The binder, an 85-residue minibinder, covers a surface of the FMN-binding protein from Traorella that is made mostly of loops, with contributions from helices and strands. All structures and binding outcomes here are computed, and none is measured.

Target: MKKLSALLLALALVGCSSNTAETKSASIEYPLESGEKILVDVELDGEGLISKISIDETYKDKDGNETTKKEMKEDYGMSAIGKVEWYKQIESLEQNLVGTDGSFEVDDEGHATDEDILAGCTISLTDIEKAVEEAVAEAK

Starting binder: QNLSPLEELKKELIILRDRLIEIDERGSDEDLIRNLLYNFRDLYKEYYSQMSEEEKEEFKNFFDEVAKEFPKEALELFKEIFKKQ

The two are predicted to dock like this:
């Protein structure tokens, strides 16, 4: 029986303590002029890069019920024209933002200029870009 | 299943009109209107380039008839988004 087990136990305790102290996160509501809100939940790693992000937007369905664009799925109705619904495009954007600082450029119509983002998300992102920037700043 | 580019654009324009009317009736959603129009612009660019001059003229006439039914807000946004055409 080797006594290196006590040293390994001490290292394990240090590792556990470090992990719990370094997660940074925020949940924000970014108001829109329509009266709806962009909802951003973000977690940053120890280097300030996005480890998780969720982006949604509040919405009222045709009956006036409170919901979100992600909950609407195909019922939001963007996929009626073109083939990719809002929630799928936002999921693509979320995946592209993981591992970044959340910054990305948009043009004067709000379309991303980054080709990796554009490959899966072609909607106007002007307000979403601002909401993500605010969420990341809050999480720091 | 294999619609021509002209038939695809006509079909998508009808779908666009019907969605724009629905959005207008439930109190407008400018963000949805803009993104539907951007989506249609992308399809238009793809399919229009594949059409003959006769098909382009047919589409223009069809568009003129369908656009009479566009809600006013949607028509103004359409003009804004397509003005570079």
């Amino acid at each position: 029986m080797k006594k290196l087990s006590a040293l390994l136990l001490a290292l394990a305790l240090v590792g556990c303590s470090s992990n719990t102290a370094e997660t940074k996160s925020a949940s924000i509501e970014y108001p829109l002029e329509s009266g709806e809100k962009i909802l951003v939940d973000v977690e940053l790693d120890g280097e300030g890069l996005i480890s998780k992000i969720s982006i949604d937007e509040t919405y009222k369905d045709k009956d006036g019920n409170e919901t979100t664009k992600k909950e609407m799925k195909e019922d939001y109705g963007m996929s009626a024209i073109g083939k990719v619904e809002w929630y799928k495009q936002i999921e693509s954007l979320e995946q592209n933002l993981v591992g970044t600082d959340g910054s990305f450029e948009v043009d004067d119509e709000g379309h991303a200029t980054d080709e990796d983002i554009l490959a899966g998300c072609t909607i106007s992102l002007t307000d979403i870009e601002k909401a993500v920037e605010e969420a990341v700043a809050e999480a720091k | 299943q294999n619609l021509s580019p002209l038939e695809e654009l006509k079909k998508e324009l009808i779908i666009l009109r019907d969605r724009l009317i629905e959005i207008d009736e439930r109190g407008s959603d400018e963000d949805l209107i803009r993104n539907l129009l951007y989506n249609f612009r992308d399809l238009y660019k793809e399919y229009y380039s594949q059409m003959s001059e006769e098909e382009k003229e047919e589409f223009k006439n069809f568009f003129d008839e369908v656009a009479k039914e566009f809600p006013k807000e949607a028509l103004e946004l359409f003009k804004e988004i397509f003005k570079k055409q």

Each design edits the parent, meaning the best binder so far.

## Design 1

Q: Would ordering G27K with N35D give me a better predicted binder?

A: Yes, a better one, and both edits carry forward. In binder helix 2, Asp35 trades asparagine's contacts with target Ile123 and Ser124 for a hydrogen bond to Tyr76, whose hydroxyl suits a carboxylate. Loop position 27 has no steady contact either way, so N35D is the likelier cause.

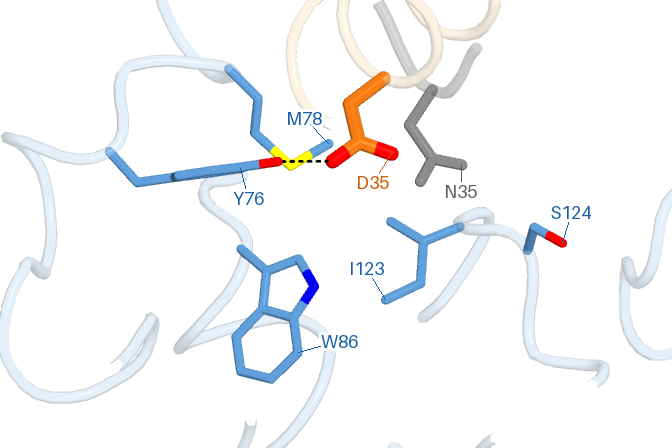
N35D near target Tyr76 and Met78, with the old side chain gray, the new orange and target residues blue. Each close-up shows one of several predicted models, with close polar atoms joined by dashes; the text follows the consensus of the predictions, so the two can differ.

## Design 2

Q: With E30D, R41L and D42A, is predicted binding stronger or weaker?

A: Stronger, and this becomes the parent. Leu41 replaces a salt bridge to target Glu109 with packing against Glu109 and His111, while Ala42 settles against target His111 and Thr122. This patch may prefer nonpolar neighbours, though no edit is isolated. Position 30 makes no steady contact.

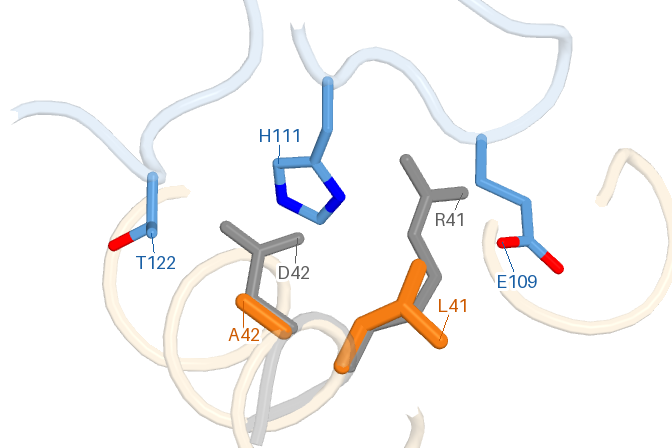
D42A and R41L near target Glu109, His111 and Thr122, with the old binder overlaid on the new pose.

## Design 3

Q: Could you check whether L36M with L41E gives the target a stronger predicted partner?

A: No, a weaker one. Met36 adds contact with target Ile81, but Glu41 brings negative charge beside target Glu109, and repulsion may outweigh that gain.

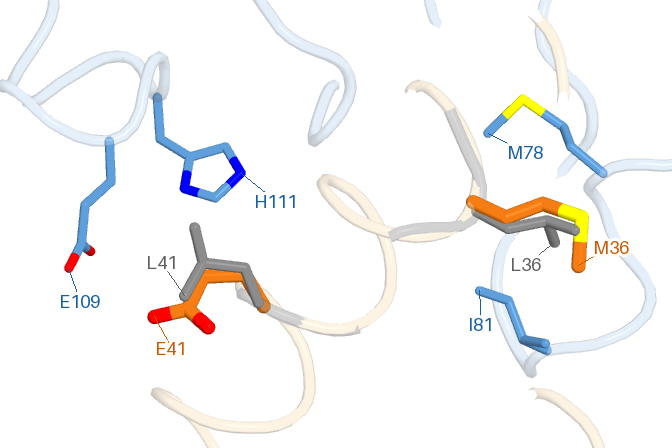
L41E and L36M near target Met78, Ile81, Glu109 and His111.

## Design 4

Q: Claim: L16I with R19S improves predicted binding. Agree or disagree?

A: Disagree; it's about equal, so the parent stays. In binder helix 1, position 16 leaves target Ile81, and position 19 swaps target Gly77 and Ala80 for Ile81. A new salt bridge from binder Glu12 to target Lys83 may offset the losses.

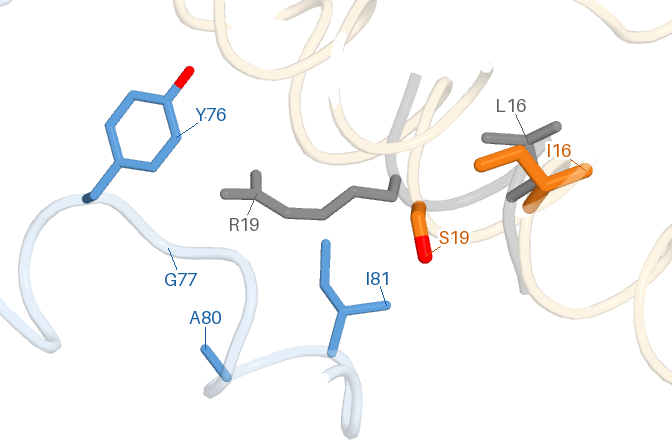
R19S and L16I near target Gly77, Ala80 and Ile81.

## Design 5

Q: Would ordering Y38W, L41K and K45I give me a better predicted binder?

A: No, a worse one. Lys41 pairs with target Glu109, but Ile45 forfeits salt bridges to target Asp107 and Glu109. Positions 38 and 45 also lose hydrogen bonds to target His111. The new pairing apparently cannot compensate.

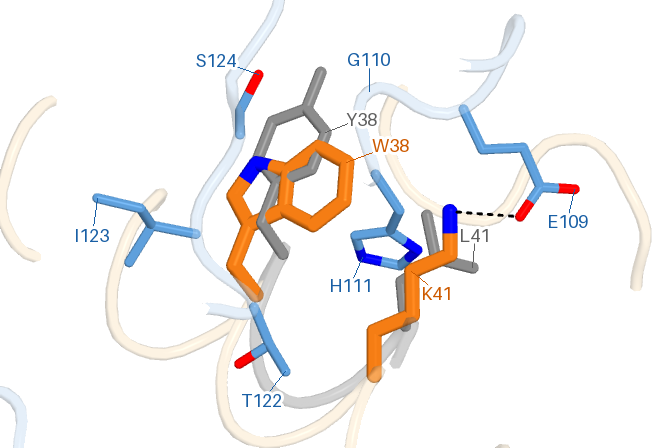
Y38W and L41K near target Glu109, His111 and Ser124.

## Design 6

Q: With L32A and D35K, is predicted binding stronger or weaker?

A: Far weaker, with no reliable placement on the target. The parent's Leu32 and Asp35 lie against target Tyr76 and Met78, and Asp35 pairs with target Lys69. Alanine probably leaves a gap, while lysine would turn attraction into repulsion.

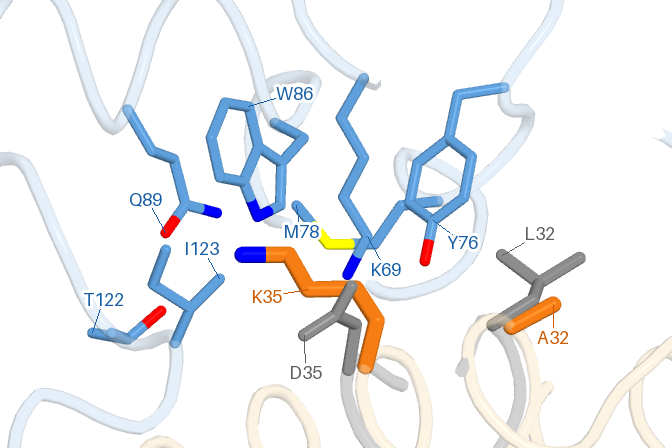
D35K and L32A overlaid on the parent's pose, near target Lys69, Tyr76 and Met78.

## Design 7

Q: Could you check whether D35E with K45I makes a stronger predicted partner?

A: No, a far weaker one. The binder shifts, with Glu35 pairing with target Lys83 instead of Lys69 and losing the bond to Tyr76. Ile45 loses all of lysine's steady contacts. Length may matter at 35, but either edit could be responsible.

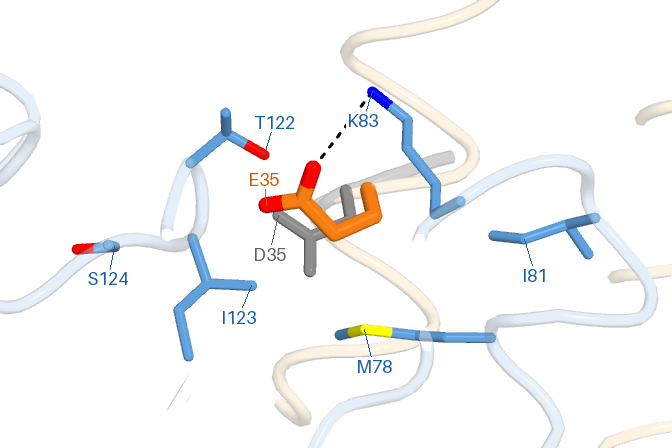
D35E near target Met78 and Lys83, with the old binder overlaid on the new pose.

## Design 8

Q: Claim: N39F with F40K improves predicted binding. Agree or disagree?

A: Disagree; it is far worse, and no dependable complex emerges. Phenylalanine cannot reproduce Asn39's hydrogen bonds to target Gln89 and Thr122, and Lys40 would put charge near nonpolar target Ile81. Both are plausible causes.

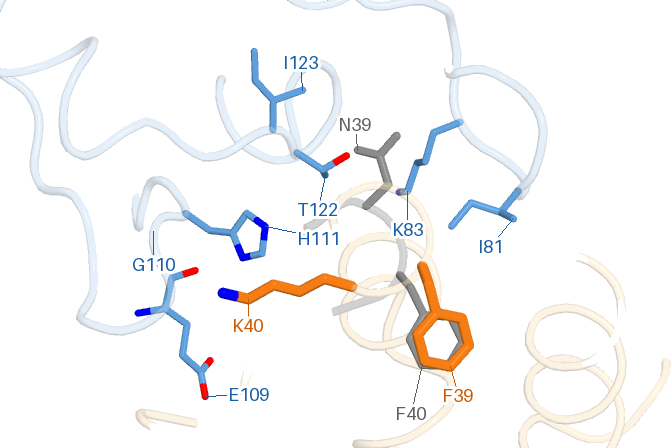
N39F and F40K overlaid on the parent's pose, near target Ile81, Lys83 and Thr122.

## Design 9

Q: Would ordering E12S with A42S give me a better predicted binder?

A: No, a far worse one. Ser12 only grazes target Ile81, where glutamate packs, and Ser42 keeps target Thr122 but loses His111. A hydroxyl may suit that spot poorly, though these small changes hardly explain so large a drop.

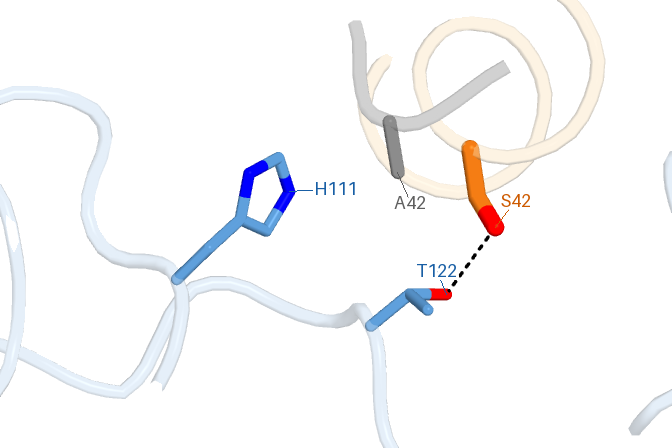
A42S near target His111 and Thr122.

## Design 10

Q: With R19K, L32T and K45R, is predicted binding stronger or weaker?

A: Far weaker. Lys19 drops the hydrogen bond to target Gly77's backbone, and the shorter Thr32 loses target Met78. Since Arg45 keeps its salt bridges and Design 4 tolerates losing the Gly77 bond, L32T is the leading suspect.

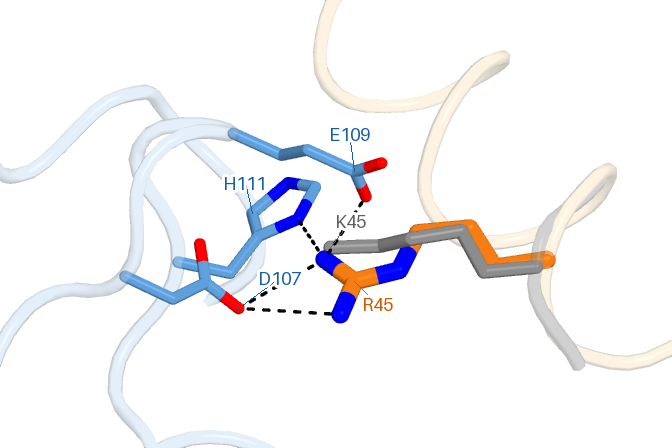
K45R near target Asp107, Glu109 and His111.

## Design 11

Q: Could you check whether R19M with D31E makes a stronger predicted partner?

A: No, a weaker one. Met19 loses the bond to target Gly77. Glu31 remains near acidic target Glu57 but gains a hydrogen bond to target Ser34 and a salt bridge to Lys69. These contacts leave the decline unexplained.

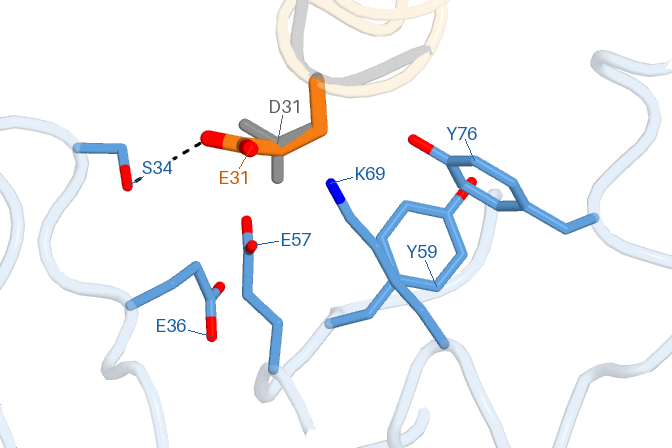
D31E near target Ser34, Glu57 and Lys69.

## Design 12

Q: Claim: L13F with K84N improves predicted binding. Agree or disagree?

A: Agree, and both edits carry forward. Position 13, in helix 1, has no steady target contact before or after, and Asn84, in the binder's tail, now just brushes target Glu109. The contacts do not explain the gain; an effect on the binder's own fold is possible.

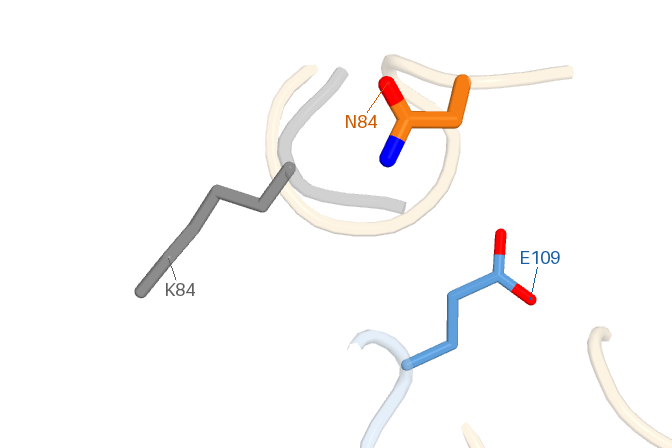
K84N near target Glu109, with the old binder overlaid on the new pose.

## Design 13

Q: Would ordering R19E, N39S and Y44Q give me a better predicted binder?

A: No, a far worse one. Ser39 still bonds to target Thr122 but seems too short for Gln89 and Lys83. Glu19 moves from target Gly77 to Ile81, which binder Glu12, Ile15 and Phe40 release. Position 44 has no steady contact either way.

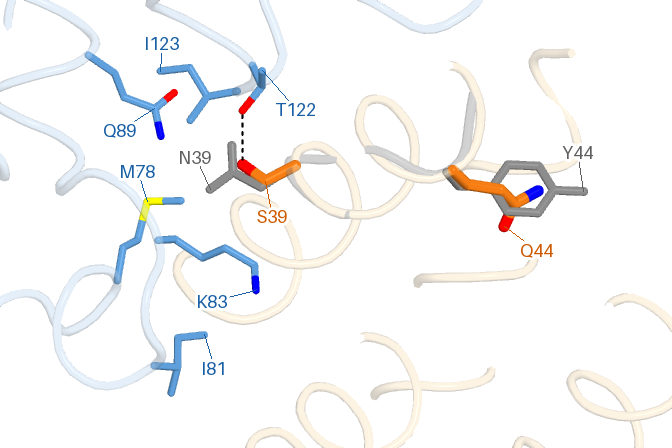
N39S and Y44Q with target Lys83, Gln89 and Thr122.

## Design 14

Q: With I15K, R19E and D29S, is predicted binding stronger or weaker?

A: Weaker. Lys15 exchanges packing against target Ile81 for a hydrogen bond to Ala80's backbone. Glu19 loses the bond to target Gly77, and Ser29, in the binder's loop, nearly lets go of target Tyr59. Each loss may contribute.

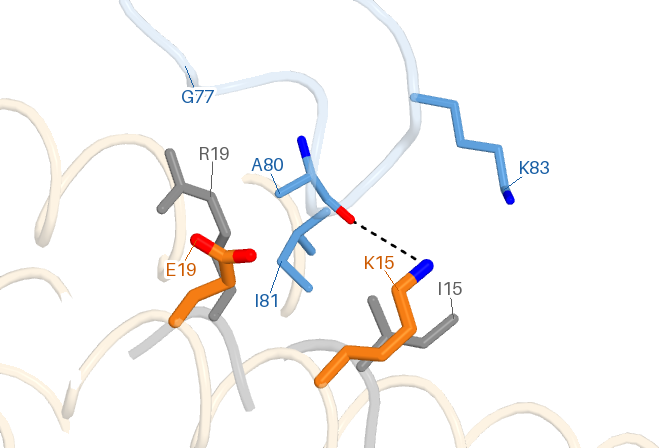
I15K and R19E near target Gly77, Ala80 and Ile81.

## Design 15

Q: Could you check whether F40L with L41Q makes a stronger predicted partner?

A: No, a weaker one. The smaller Leu40 scarcely reaches target Ile81. Gln41 hydrogen-bonds to target His111 in place of packing, while binder Tyr38, Ala42 and Lys45 lose contacts with that histidine, apparently a poor exchange.

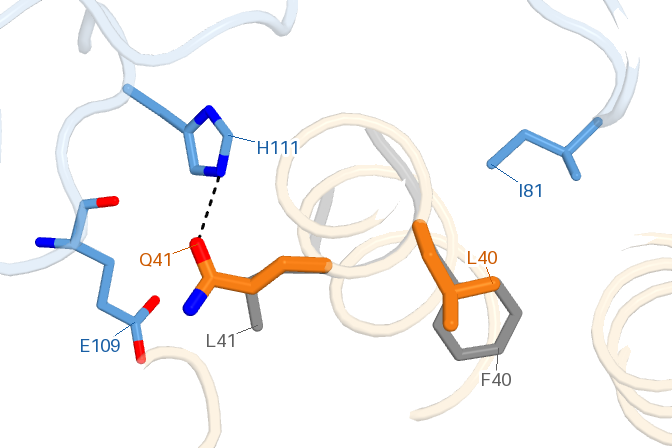
L41Q and F40L near target Ile81, Glu109 and His111.

## Design 16

Q: Claim: S28K with D29S improves predicted binding. Agree or disagree?

A: Disagree; it is worse. Ser29 keeps a hydrogen bond to target Tyr59 but lacks aspartate's packing there, a possible cause. Position 28 makes no steady contact, though lysine could alter the loop.

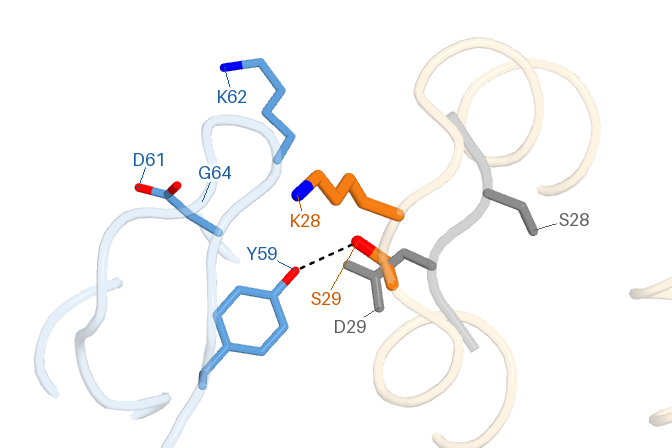
D29S and S28K near target Tyr59 and Lys62.

## Design 17

Q: Would ordering I15A with L16A give me a better predicted binder?

A: No, a worse one. Ala15 only skims target Ile81, which isoleucine rests against, while position 16 is marginal either way. Trimming these side chains probably costs hydrophobic contact and may loosen the binder's core.

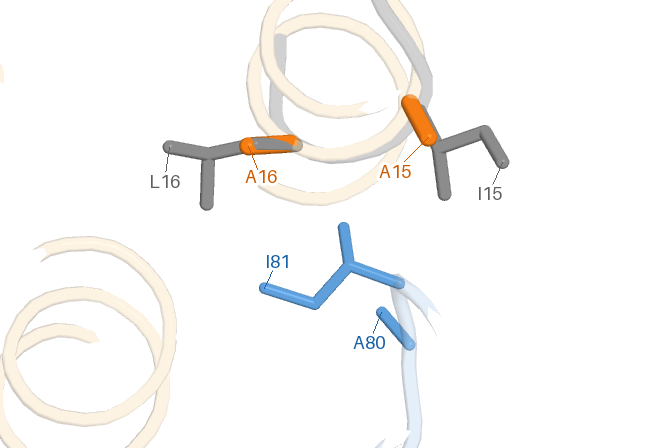
I15A and L16A near target Ala80 and Ile81.

## Design 18

Q: With L32E, L41Q and K45L, is predicted binding stronger or weaker?

A: Far weaker. Charged Glu32 leaves nonpolar target Met78 for Tyr59, Gln41 trades packing for a hydrogen bond to target His111, and Leu45 cannot pair with target Asp107 or Glu109. Losses at both ends of helix 2's contact face probably add up.

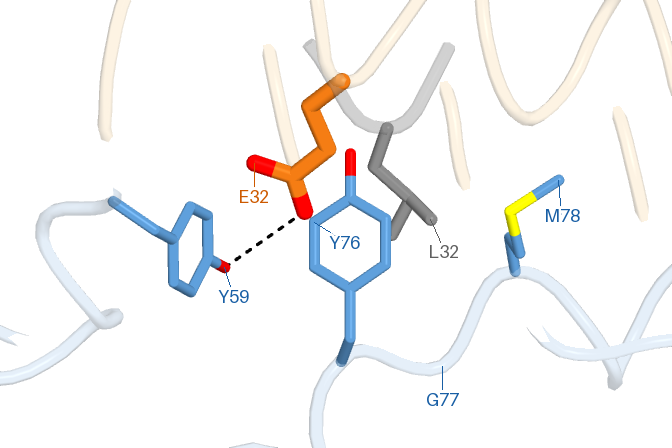
L32E near target Tyr59, Tyr76 and Met78.

## Design 19

Q: Could you check whether D31E, L36P and Y38L make a stronger predicted partner?

A: No, a far weaker one, whose placement is uncertain. In the parent, Asp31 meets target Tyr59, Leu36 meets target Met78, and Tyr38 covers target Ile123 and Ser124. Proline probably disrupts the helix carrying them, although the other edits may contribute.

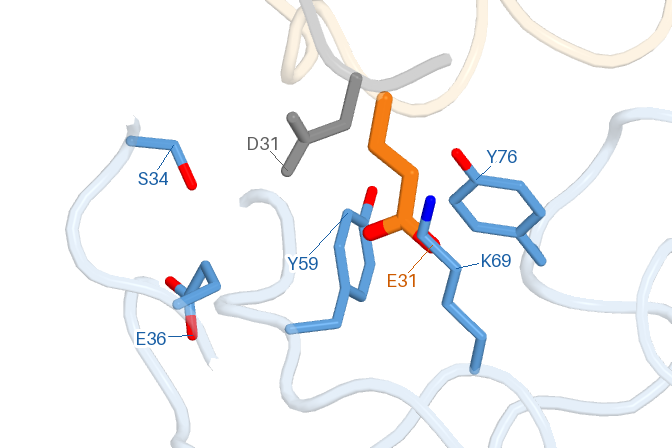
D31E overlaid on the parent's pose, near target Tyr59, Lys69 and Tyr76.

## What the predictions favor

Design 12 is the best overall, with a confidently modelled interface and far better predicted binding than the start. It carries L13F, G27K, E30D, N35D, R41L, D42A and K84N.

Final binder: QNLSPLEELKKEFIILRDRLIEIDERKSDDDLIRDLLYNFLALYKEYYSQMSEEEKEEFKNFFDEVAKEFPKEALELFKEIFKNQ

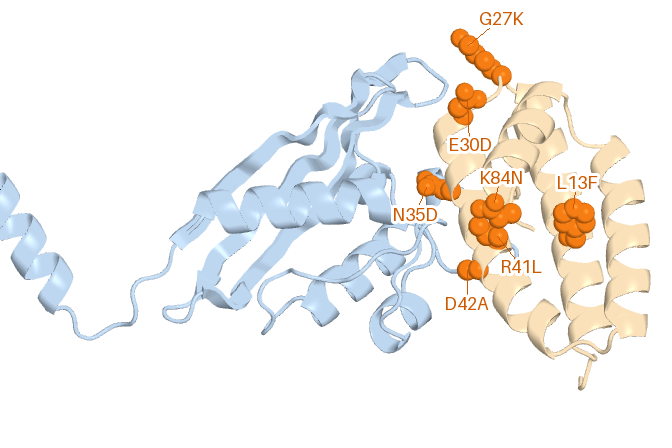
The final complex, with the target pale blue, the binder pale orange and side chains that differ from the start as orange spheres.

Because the edits come in groups, preferences at single positions are inferences. Binder helix 2 carries most of the interface. There, the predictions favor well-matched polar groups: Asp35 for target Lys69 and Tyr76, Asn39 for target Gln89 and Thr122, and positive Lys45 for target Asp107 and Glu109.

Around these, they favor close packing: Leu32 and Leu36 on target Met78, Tyr38 on target Ile123, and nonpolar Leu41 and small Ala42 on target His111. Binder Ile15 and Phe40 supply hydrophobic bulk for target Ile81, and binder Asp29 holds target Tyr59.

The predictions disfavor small or polar residues at binder positions 15 and 32, polar ones at 41 and 42, lengthening or reversing the charge of Asp35, replacing Asn39, removing the charge at 45, and proline within helix 2.